Designing a minibinder for a peptidyl-prolyl cis-trans isomerase

An arginine stands beside a hydrophobic patch at this site on the target, a peptidyl-prolyl cis-trans isomerase. The binder is a helical protein of 87 residues. All structures and binding effects here are computed predictions, not measurements.

Target sequence: MSVTLHTDAGDLTIDIFCESVPKTAENFLALCASSYYNNTVFHRNIAGFIVQGGDPTGKGKGGASIWGAAFEDEIRPALRHNARGVVSMANRGPGTNGSQFFITYAPAPHLDGKNTVFGKVIDGADTTLATLEALEVDKKYRPKEPVHIKSVTIRANPLADQQ

Starting binder: MKEFLKNLFDNMKEQLEKKGLFTIKAMRVLGEFEFQNDQVSGPKISQEELDSLLEEAQSYFNIYFENGDNNALDKLHKTMMVVLRNM

Co-folded model of the target and the binder:
Amino acid sequence: MSVTLHTDAGDLTIDIFCESVPKTAENFLALCASSYYNNTVFHRNIAGFIVQGGDPTGKGKGGASIWGAAFEDEIRPALRHNARGVVSMANRGPGTNGSQFFITYAPAPHLDGKNTVFGKVIDGADTTLATLEALEVDKKYRPKEPVHIKSVTIRANPLADQQ
Amino acid sequence: MKEFLKNLFDNMKEQLEKKGLFTIKAMRVLGEFEFQNDQVSGPKISQEELDSLLEEAQSYFNIYFENGDNNALDKLHKTMMVVLRNM
Repeated sequence: MSVTLHTDAGDLTIDIFCESVPKTAENFLALCASSYYNNTVFHRNIAGFIVQGGDPTGKGKGGASIWGAAFEDEIRPALRHNARGVVSMANRGPGTNGSQFFITYAPAPHLDGKNTVFGKVIDGADTTLATLEALEVDKKYRPKEPVHIKSVTIRANPLADQQ
Repeated sequence: MKEFLKNLFDNMKEQLEKKGLFTIKAMRVLGEFEFQNDQVSGPKISQEELDSLLEEAQSYFNIYFENGDNNALDKLHKTMMVVLRNM
């Protein structure tokens, strides 16, 4: 399955690794389907590293999983922070996944084994993500002009239908 | 320890901004520390070992602060990643 985040900076289409990380994928897709991410901001933007969002409070300390409780990490040796456009769960230590996620601007191998990789950007890495990366931020890495996820479109994975 | 490291990073950002050294690269280095500090659970090494690593990091920060040496900034980054790995 894939999702398209319709943001103020443009669209990001993300392939979701449903088979490798089924609990994380269920959480993210269910949050998308329930409009949980609608009108949330990217609240932390660190050029050359990551952009982070998915907190409905917009302050960086909020958000809950679709179940309302923190859930376990799904660390897979084959899923690494090894490229631009890797999508991964933010957390507050082991087993504290909620709703917040980030997208890499560059390889970040120091996050491997700590954050659950659950997707990759398949469209928008050189357009929308580049626009996000170039945004002016304050000392807390907040974009000076807020950038929202306006809405999310969920799609069936067309590659799964190619049999 | 999260609050101690957070205060340390905030002070470094403030000093660099006043000196005109809070460049895009320095923002990235300190931002990586801030992001990962949210994810630490507590120290896995002794206070003495932690203090030694932080002293080393302070030394590299002082070199960068004095002359804008990007090699010192790279060493600060590496040293602080070691600190965060052991949290």

Each trial mutates the running best, initially the starting binder.

Q: Trial 1 is M27K. Binder Met27 rests against target Tyr141 and hydrogen-bonds to it through the backbone. Would you keep this variant or drop it?

A: Drop it; predicted binding suffers badly. No reliable pose emerges, perhaps because charged lysine replaces methionine poorly against an aromatic ring.

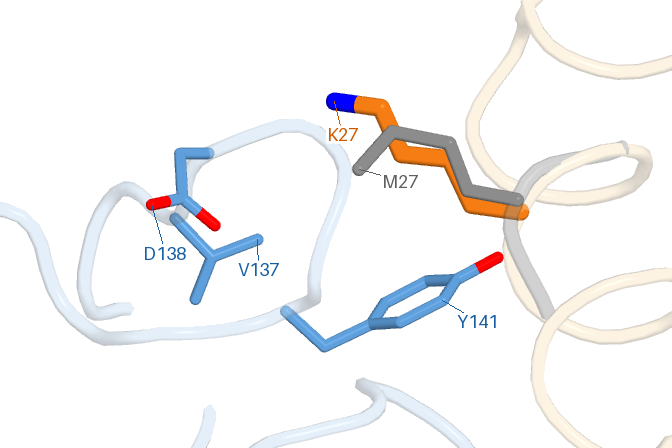
M27K overlaid on the earlier pose near target Val137, Asp138 and Tyr141, with the old side chain gray, the new orange and target residues blue. Throughout, dashed lines are the polar contacts of just the one model drawn; the description keeps to bonds found in a majority of the models.

Q: Trial 2 is V40A. Binder Val40, in a loop, grazes target Arg92. Is this an improvement or a liability?

A: It greatly improves predicted binding and becomes the running best. Ala40 also grazes Arg92, and binder Gln36 loses its packing on target Leu111. These contacts do not explain the gain.

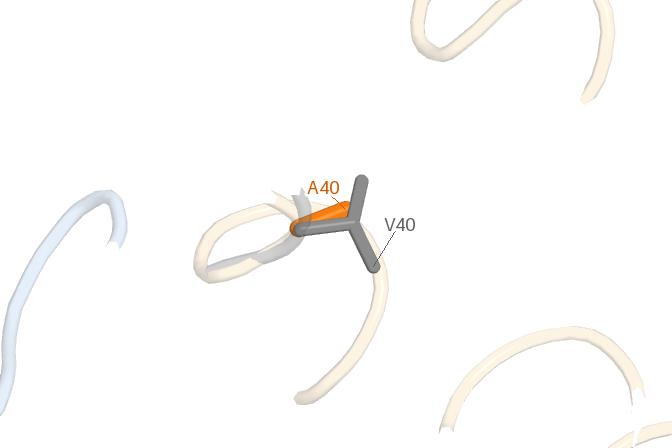
V40A, with no target residue close enough to draw.

Q: Trial 3 is L30I+Q36M+Q39G, in binder helix 2. Leu30 brushes target Tyr141, Gln36 lies against target His110, and Gln39 hydrogen-bonds to target Asn91, Gly93 and Asn115. If the budget covers only improvements, does this qualify?

A: It qualifies; predicted binding goes up, and all three carry forward. Ile30 still brushes Tyr141, Met36 adds packing on target Lys114, and Gly39 gives up the hydrogen bonds. Binder Lys44 also nears the like-charged Lys114. The added packing may outweigh these costs, but no mutation is isolated.

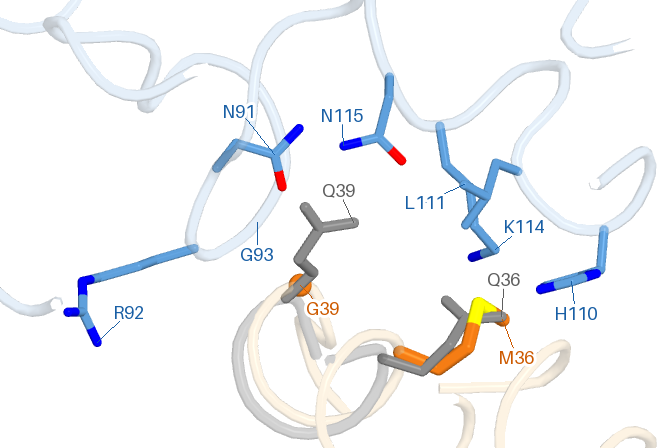
Q39G and Q36M with target Asn91, Gly93, His110, Lys114 and Asn115.

Q: Trial 4 is D10E+E14D, in binder helix 1. Neither original residue steadily touches the target. Keep or drop?

A: Either way; predicted binding hardly shifts, so the running best stays. Asp14 forms a salt bridge with target Lys139, possibly too exposed to water to be worth much.

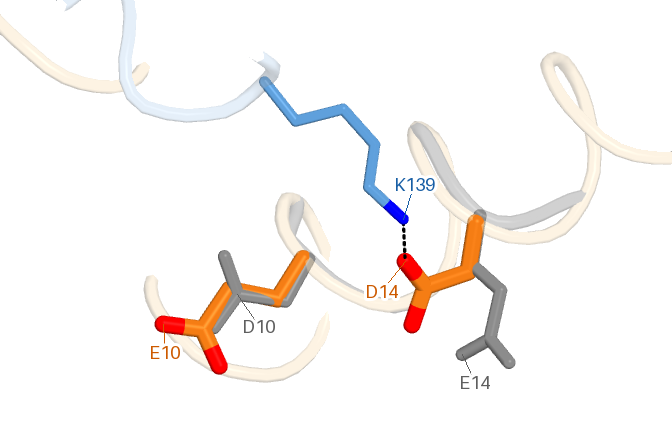
E14D and D10E with target Lys139.

Q: Trial 5 is E17P+F22Y+I30M. Binder Glu17 packs and pairs charges with target Lys139. Binder Phe22 skims that lysine and, like binder Ile30, target Tyr141. Does this help, or is it a liability?

A: It is a predicted liability. Pro17 has no steady contact, while Tyr22 and Met30 only skim Tyr141. Losing the salt bridge and putting proline in helix 1 are plausible causes.

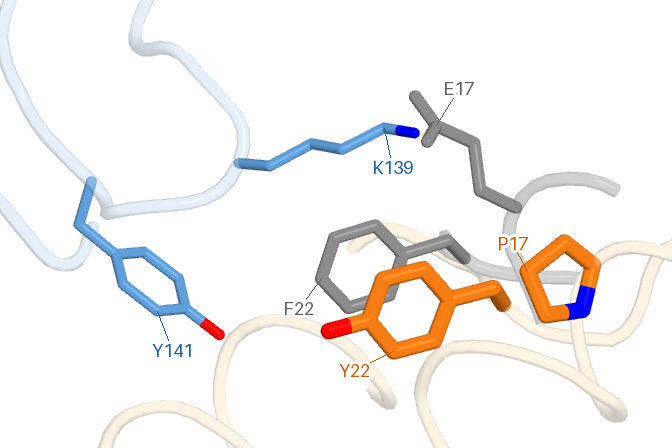
F22Y and E17P with target Lys139 and Tyr141.

Q: Trial 6 is E34W+F35D+L84Q. Binder Phe35 nestles among target Phe49, Ile50, Phe102 and Leu111. Binder Glu34 grazes target Arg44 and Tyr141, and binder Leu84 grazes target Lys114. Does this qualify as an improvement?

A: It doesn't; modelled binding falls steeply, with no dependable pose. Placing aspartate's charge in a hydrophobic pocket is probably costly, though the other mutations may contribute.

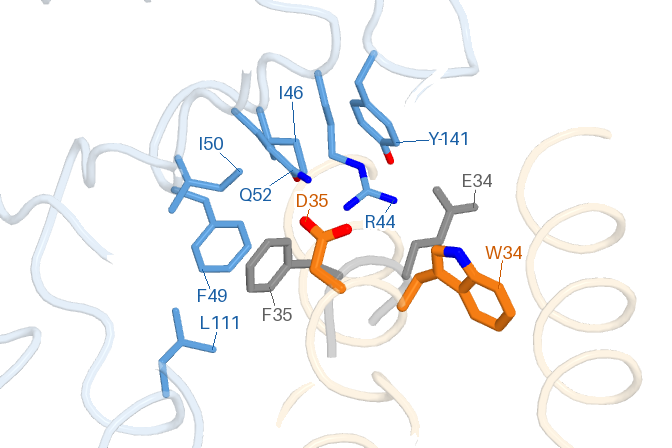
F35D and E34W overlaid on the earlier pose near target Arg44, Phe49, Ile50, Leu111 and Tyr141.

Q: Trial 7 is F22V+E32V+M36V. Binder Phe22 skims target Lys139 and Tyr141. In helix 2, Glu32 leans on target Phe49, and Met36 on target His110 and Lys114. Would you keep it?

A: Drop it; expected binding suffers heavily, and the binder's placement is uncertain. Two short, branched valines may weaken helix 2 and reach the target poorly.

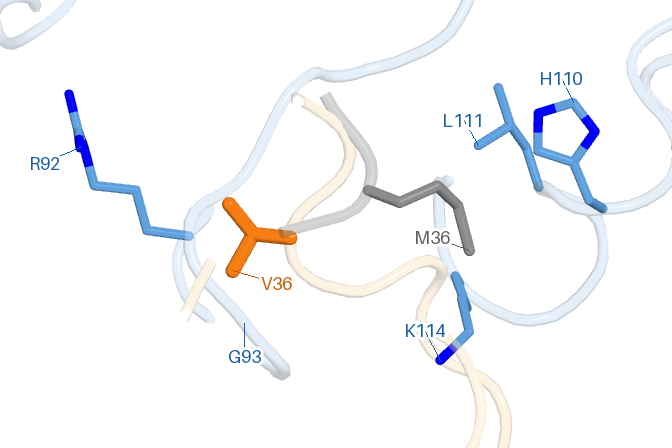
M36V overlaid on the earlier pose near target His110, Leu111 and Lys114.

Q: Trial 8 is K2D+M81I. Binder Lys2 lightly touches target Arg92, and Met81, in binder helix 4, rests on target His110. Improvement or liability?

A: It improves predicted binding, and both mutations carry forward. Asp2 makes no steady contact, while Ile81 stays on His110, which gains a hydrogen bond from binder Glu32 and packing from binder Arg85. Binder Met36 shifts from target Lys114 to Leu111, and binder Ser41 loses packing on target Pro94. A closer fit around His110 may explain the gain, but neither mutation is tested alone.

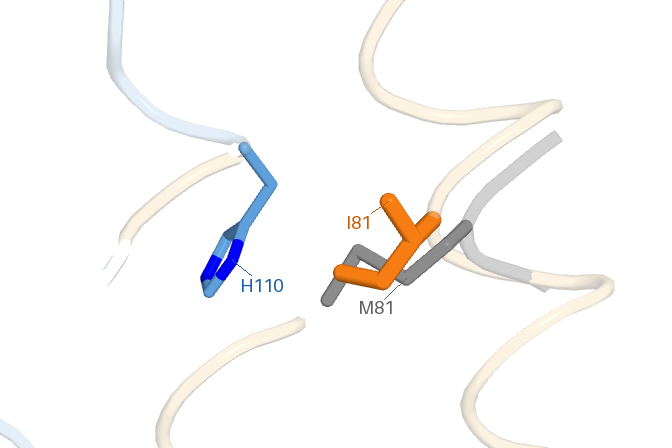
M81I with target His110.

Q: Trial 9 is R85Q. Binder Arg85 lies on target His110 and hydrogen-bonds to the target backbone there and at Asp112, while its own backbone bonds to target Lys114. Does it earn a place on a budget for improvements?

A: It doesn't; computed binding is about flat. Gln85 keeps only the Lys114 bond and packs against that lysine, while binder Met36 loses packing on target Leu111. The arginine's extra bonds apparently add little.

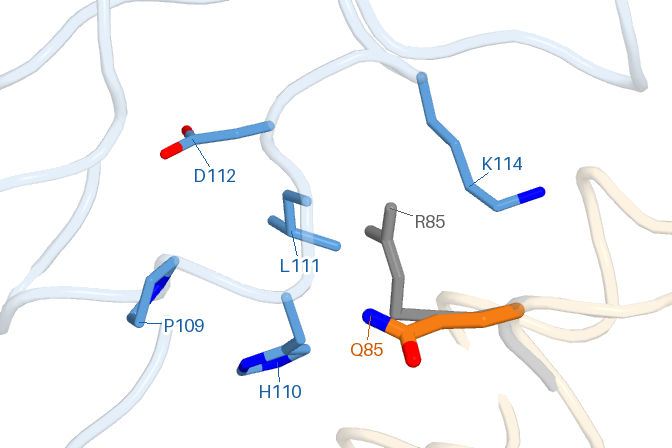
R85Q with target His110, Asp112 and Lys114.

Q: Trial 10 is E17W+E32A+G39Q. Binder Glu17 forms a salt bridge with target Lys139, Glu32 engages target Phe49 and His110, and Gly39 skims the target's Asn91 loop. Keep or drop?

A: Drop it; predicted binding suffers. Trp17 and Ala32 still pack but lose the salt bridge and the His110 hydrogen bond. Gln39 regains its loop bonds, and binder Glu34 bonds to target Tyr141. The two lost glutamates may matter more than these additions.

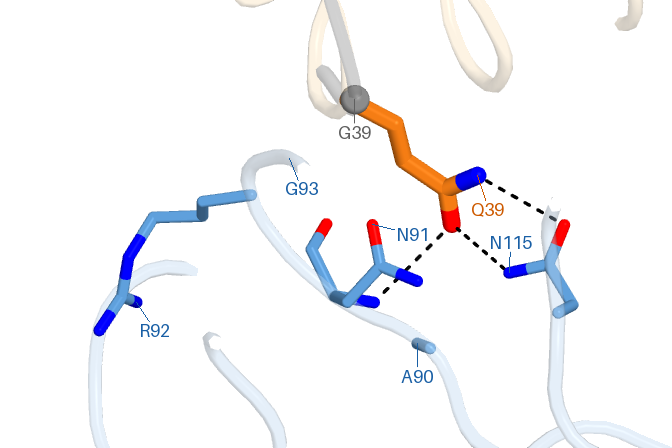
G39Q with target Asn91, Arg92, Gly93 and Asn115.

Q: Trial 11 is M27R+D38E+R85Q. Binder Met27 sits on target Tyr141, Asp38 forms a salt bridge with target Arg44, and Arg85 bonds to target His110, Asp112 and Lys114. Does this help or hurt?

A: It is a severe predicted liability, leaving no trustworthy pose. Since R85Q alone is neutral, suspicion falls on another positive charge at binder position 27, the longer acid at 38, or both.

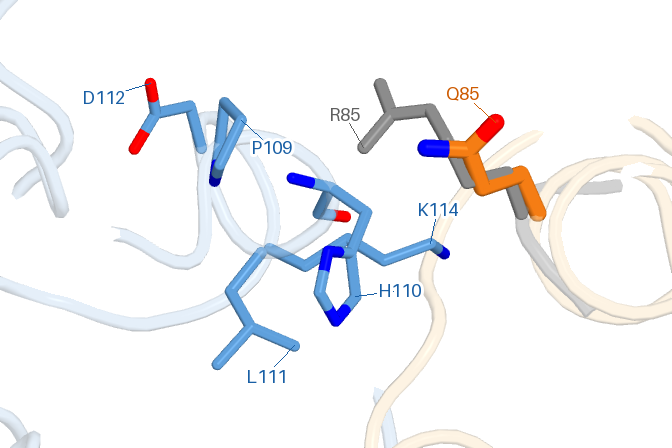
R85Q overlaid on the earlier pose near target His110, Asp112 and Lys114.

Q: Trial 12 is G31L. The backbone of binder Gly31, in helix 2, hydrogen-bonds to target Tyr141. If only gains count, does it qualify?

A: It doesn't; predicted binding drops sharply, and no pose is convincing. The helix probably passes too close to the target here to fit leucine.

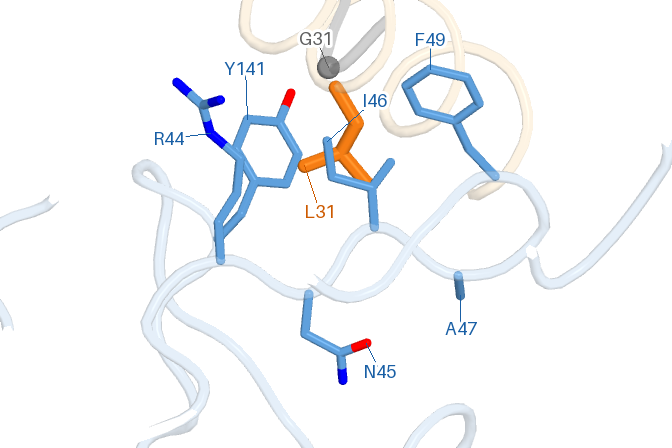
G31L overlaid on the earlier pose near target Arg44, Ile46, Phe49 and Tyr141.

Q: Trial 13 is E32I+F35I+G39Q. Binder Glu32 engages target Phe49 and His110, Phe35 fills the target's hydrophobic pocket, and Gly39 skims its Asn91 loop. Is this one to keep?

A: Drop it; modelled binding suffers greatly. Ile35 touches target Arg44, Phe49 and Ile50 but misses Gln52, Phe102 and Leu111. Ile32 packs without the His110 hydrogen bond, Gln39 bonds to target Asn115, and binder Met36 and Arg85 lose some contacts. An underfilled pocket is a likely contributor.

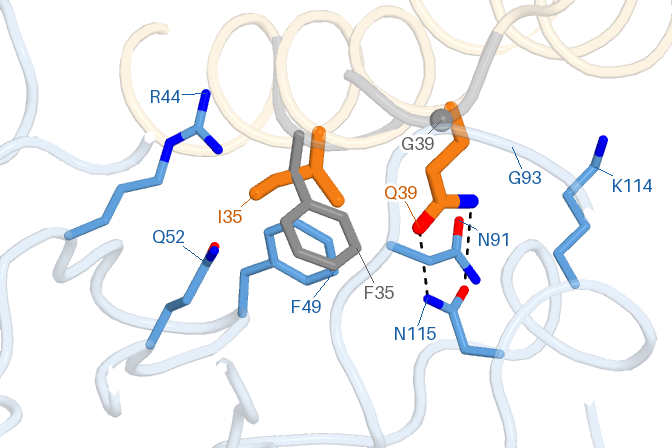
F35I and G39Q with target Arg44, Phe49, Gln52, Asn91 and Asn115.

Q: Trial 14 is R28H+M36F+D38E. Binder Arg28 lies against target Ile46 and Gly48, Met36 meets target His110 and Leu111, and Asp38 pairs with target Arg44. Improvement or liability?

A: It is a large predicted liability, with no reliable pose. The rigid rings may fit poorly, or glutamate may misalign the salt bridge. D38E recurs from trial 11, but neither trial isolates it.

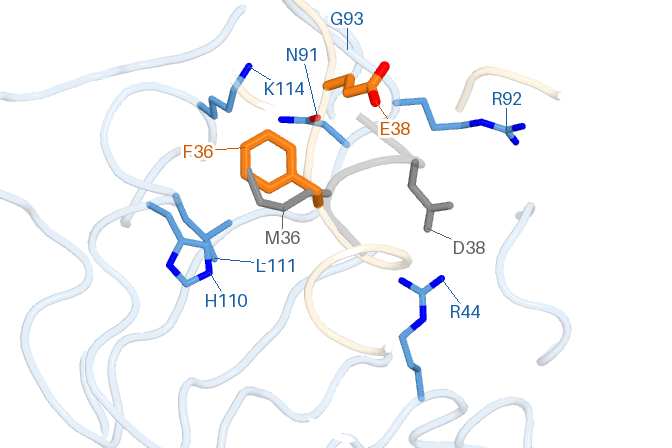
D38E and M36F overlaid on the earlier pose near target Arg44, His110 and Leu111.

Q: Trial 15 is R85S. Binder Arg85 reaches target His110 and Asp112 with its side chain, and Lys114 with its backbone. Does it qualify as a gain?

A: It doesn't; predicted binding is roughly level. Ser85 keeps just the backbone bond, and binder Met36 again loses packing on target Leu111. The side chain at 85 seems to matter little.

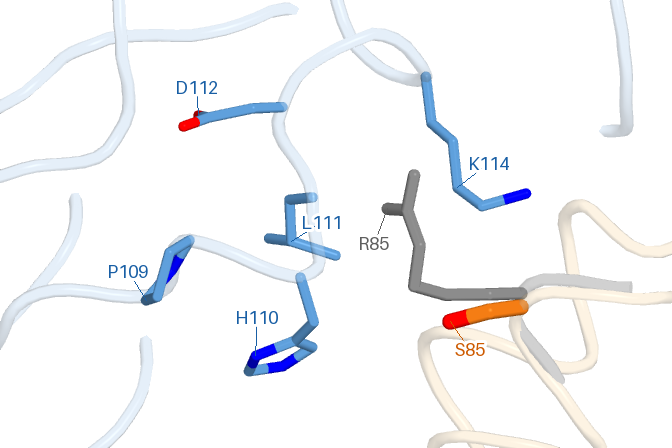
R85S with target His110, Asp112 and Lys114.

The overall best comes from trial 8. It carries K2D+L30I+Q36M+Q39G+V40A+M81I and is predicted to bind far better than the start, with a confidently modelled interface.

Final binder: MDEFLKNLFDNMKEQLEKKGLFTIKAMRVIGEFEFMNDGASGPKISQEELDSLLEEAQSYFNIYFENGDNNALDKLHKTMIVVLRNM

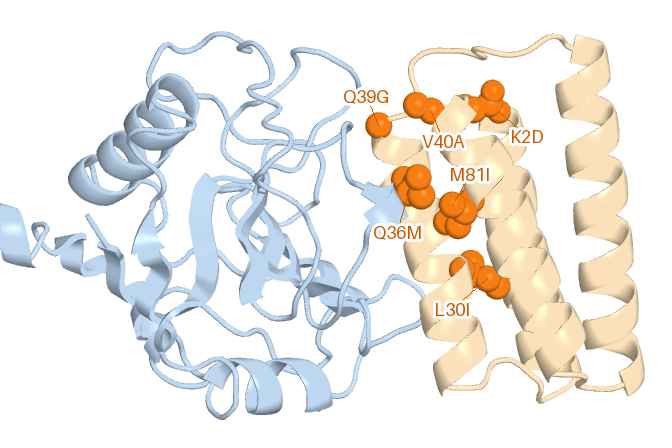
The final complex, with the target pale blue, the binder pale orange and side chains that differ from the start as orange spheres.

The predictions favor an interface carried by binder helix 2, with aromatic Phe35 in the hydrophobic pocket, and uncharged Met27 and tiny Gly31 beside target Tyr141. They also favor keeping binder Asp38 against target Arg44, Glu17 against target Lys139 and long Arg28 against target Ile46, with acidic Glu32 and hydrophobic Met36 and Ile81 around target His110. Of these positions, only 27 and 31 are tested singly.

Elsewhere on the binder, the predictions prefer alanine to valine at 40, accept glycine at 39, and tolerate arginine, glutamine or serine at 85. They argue against positive charge at 27 and bulk at 31 and, less directly, against a charged or smaller residue at 35 and proline in helix 1.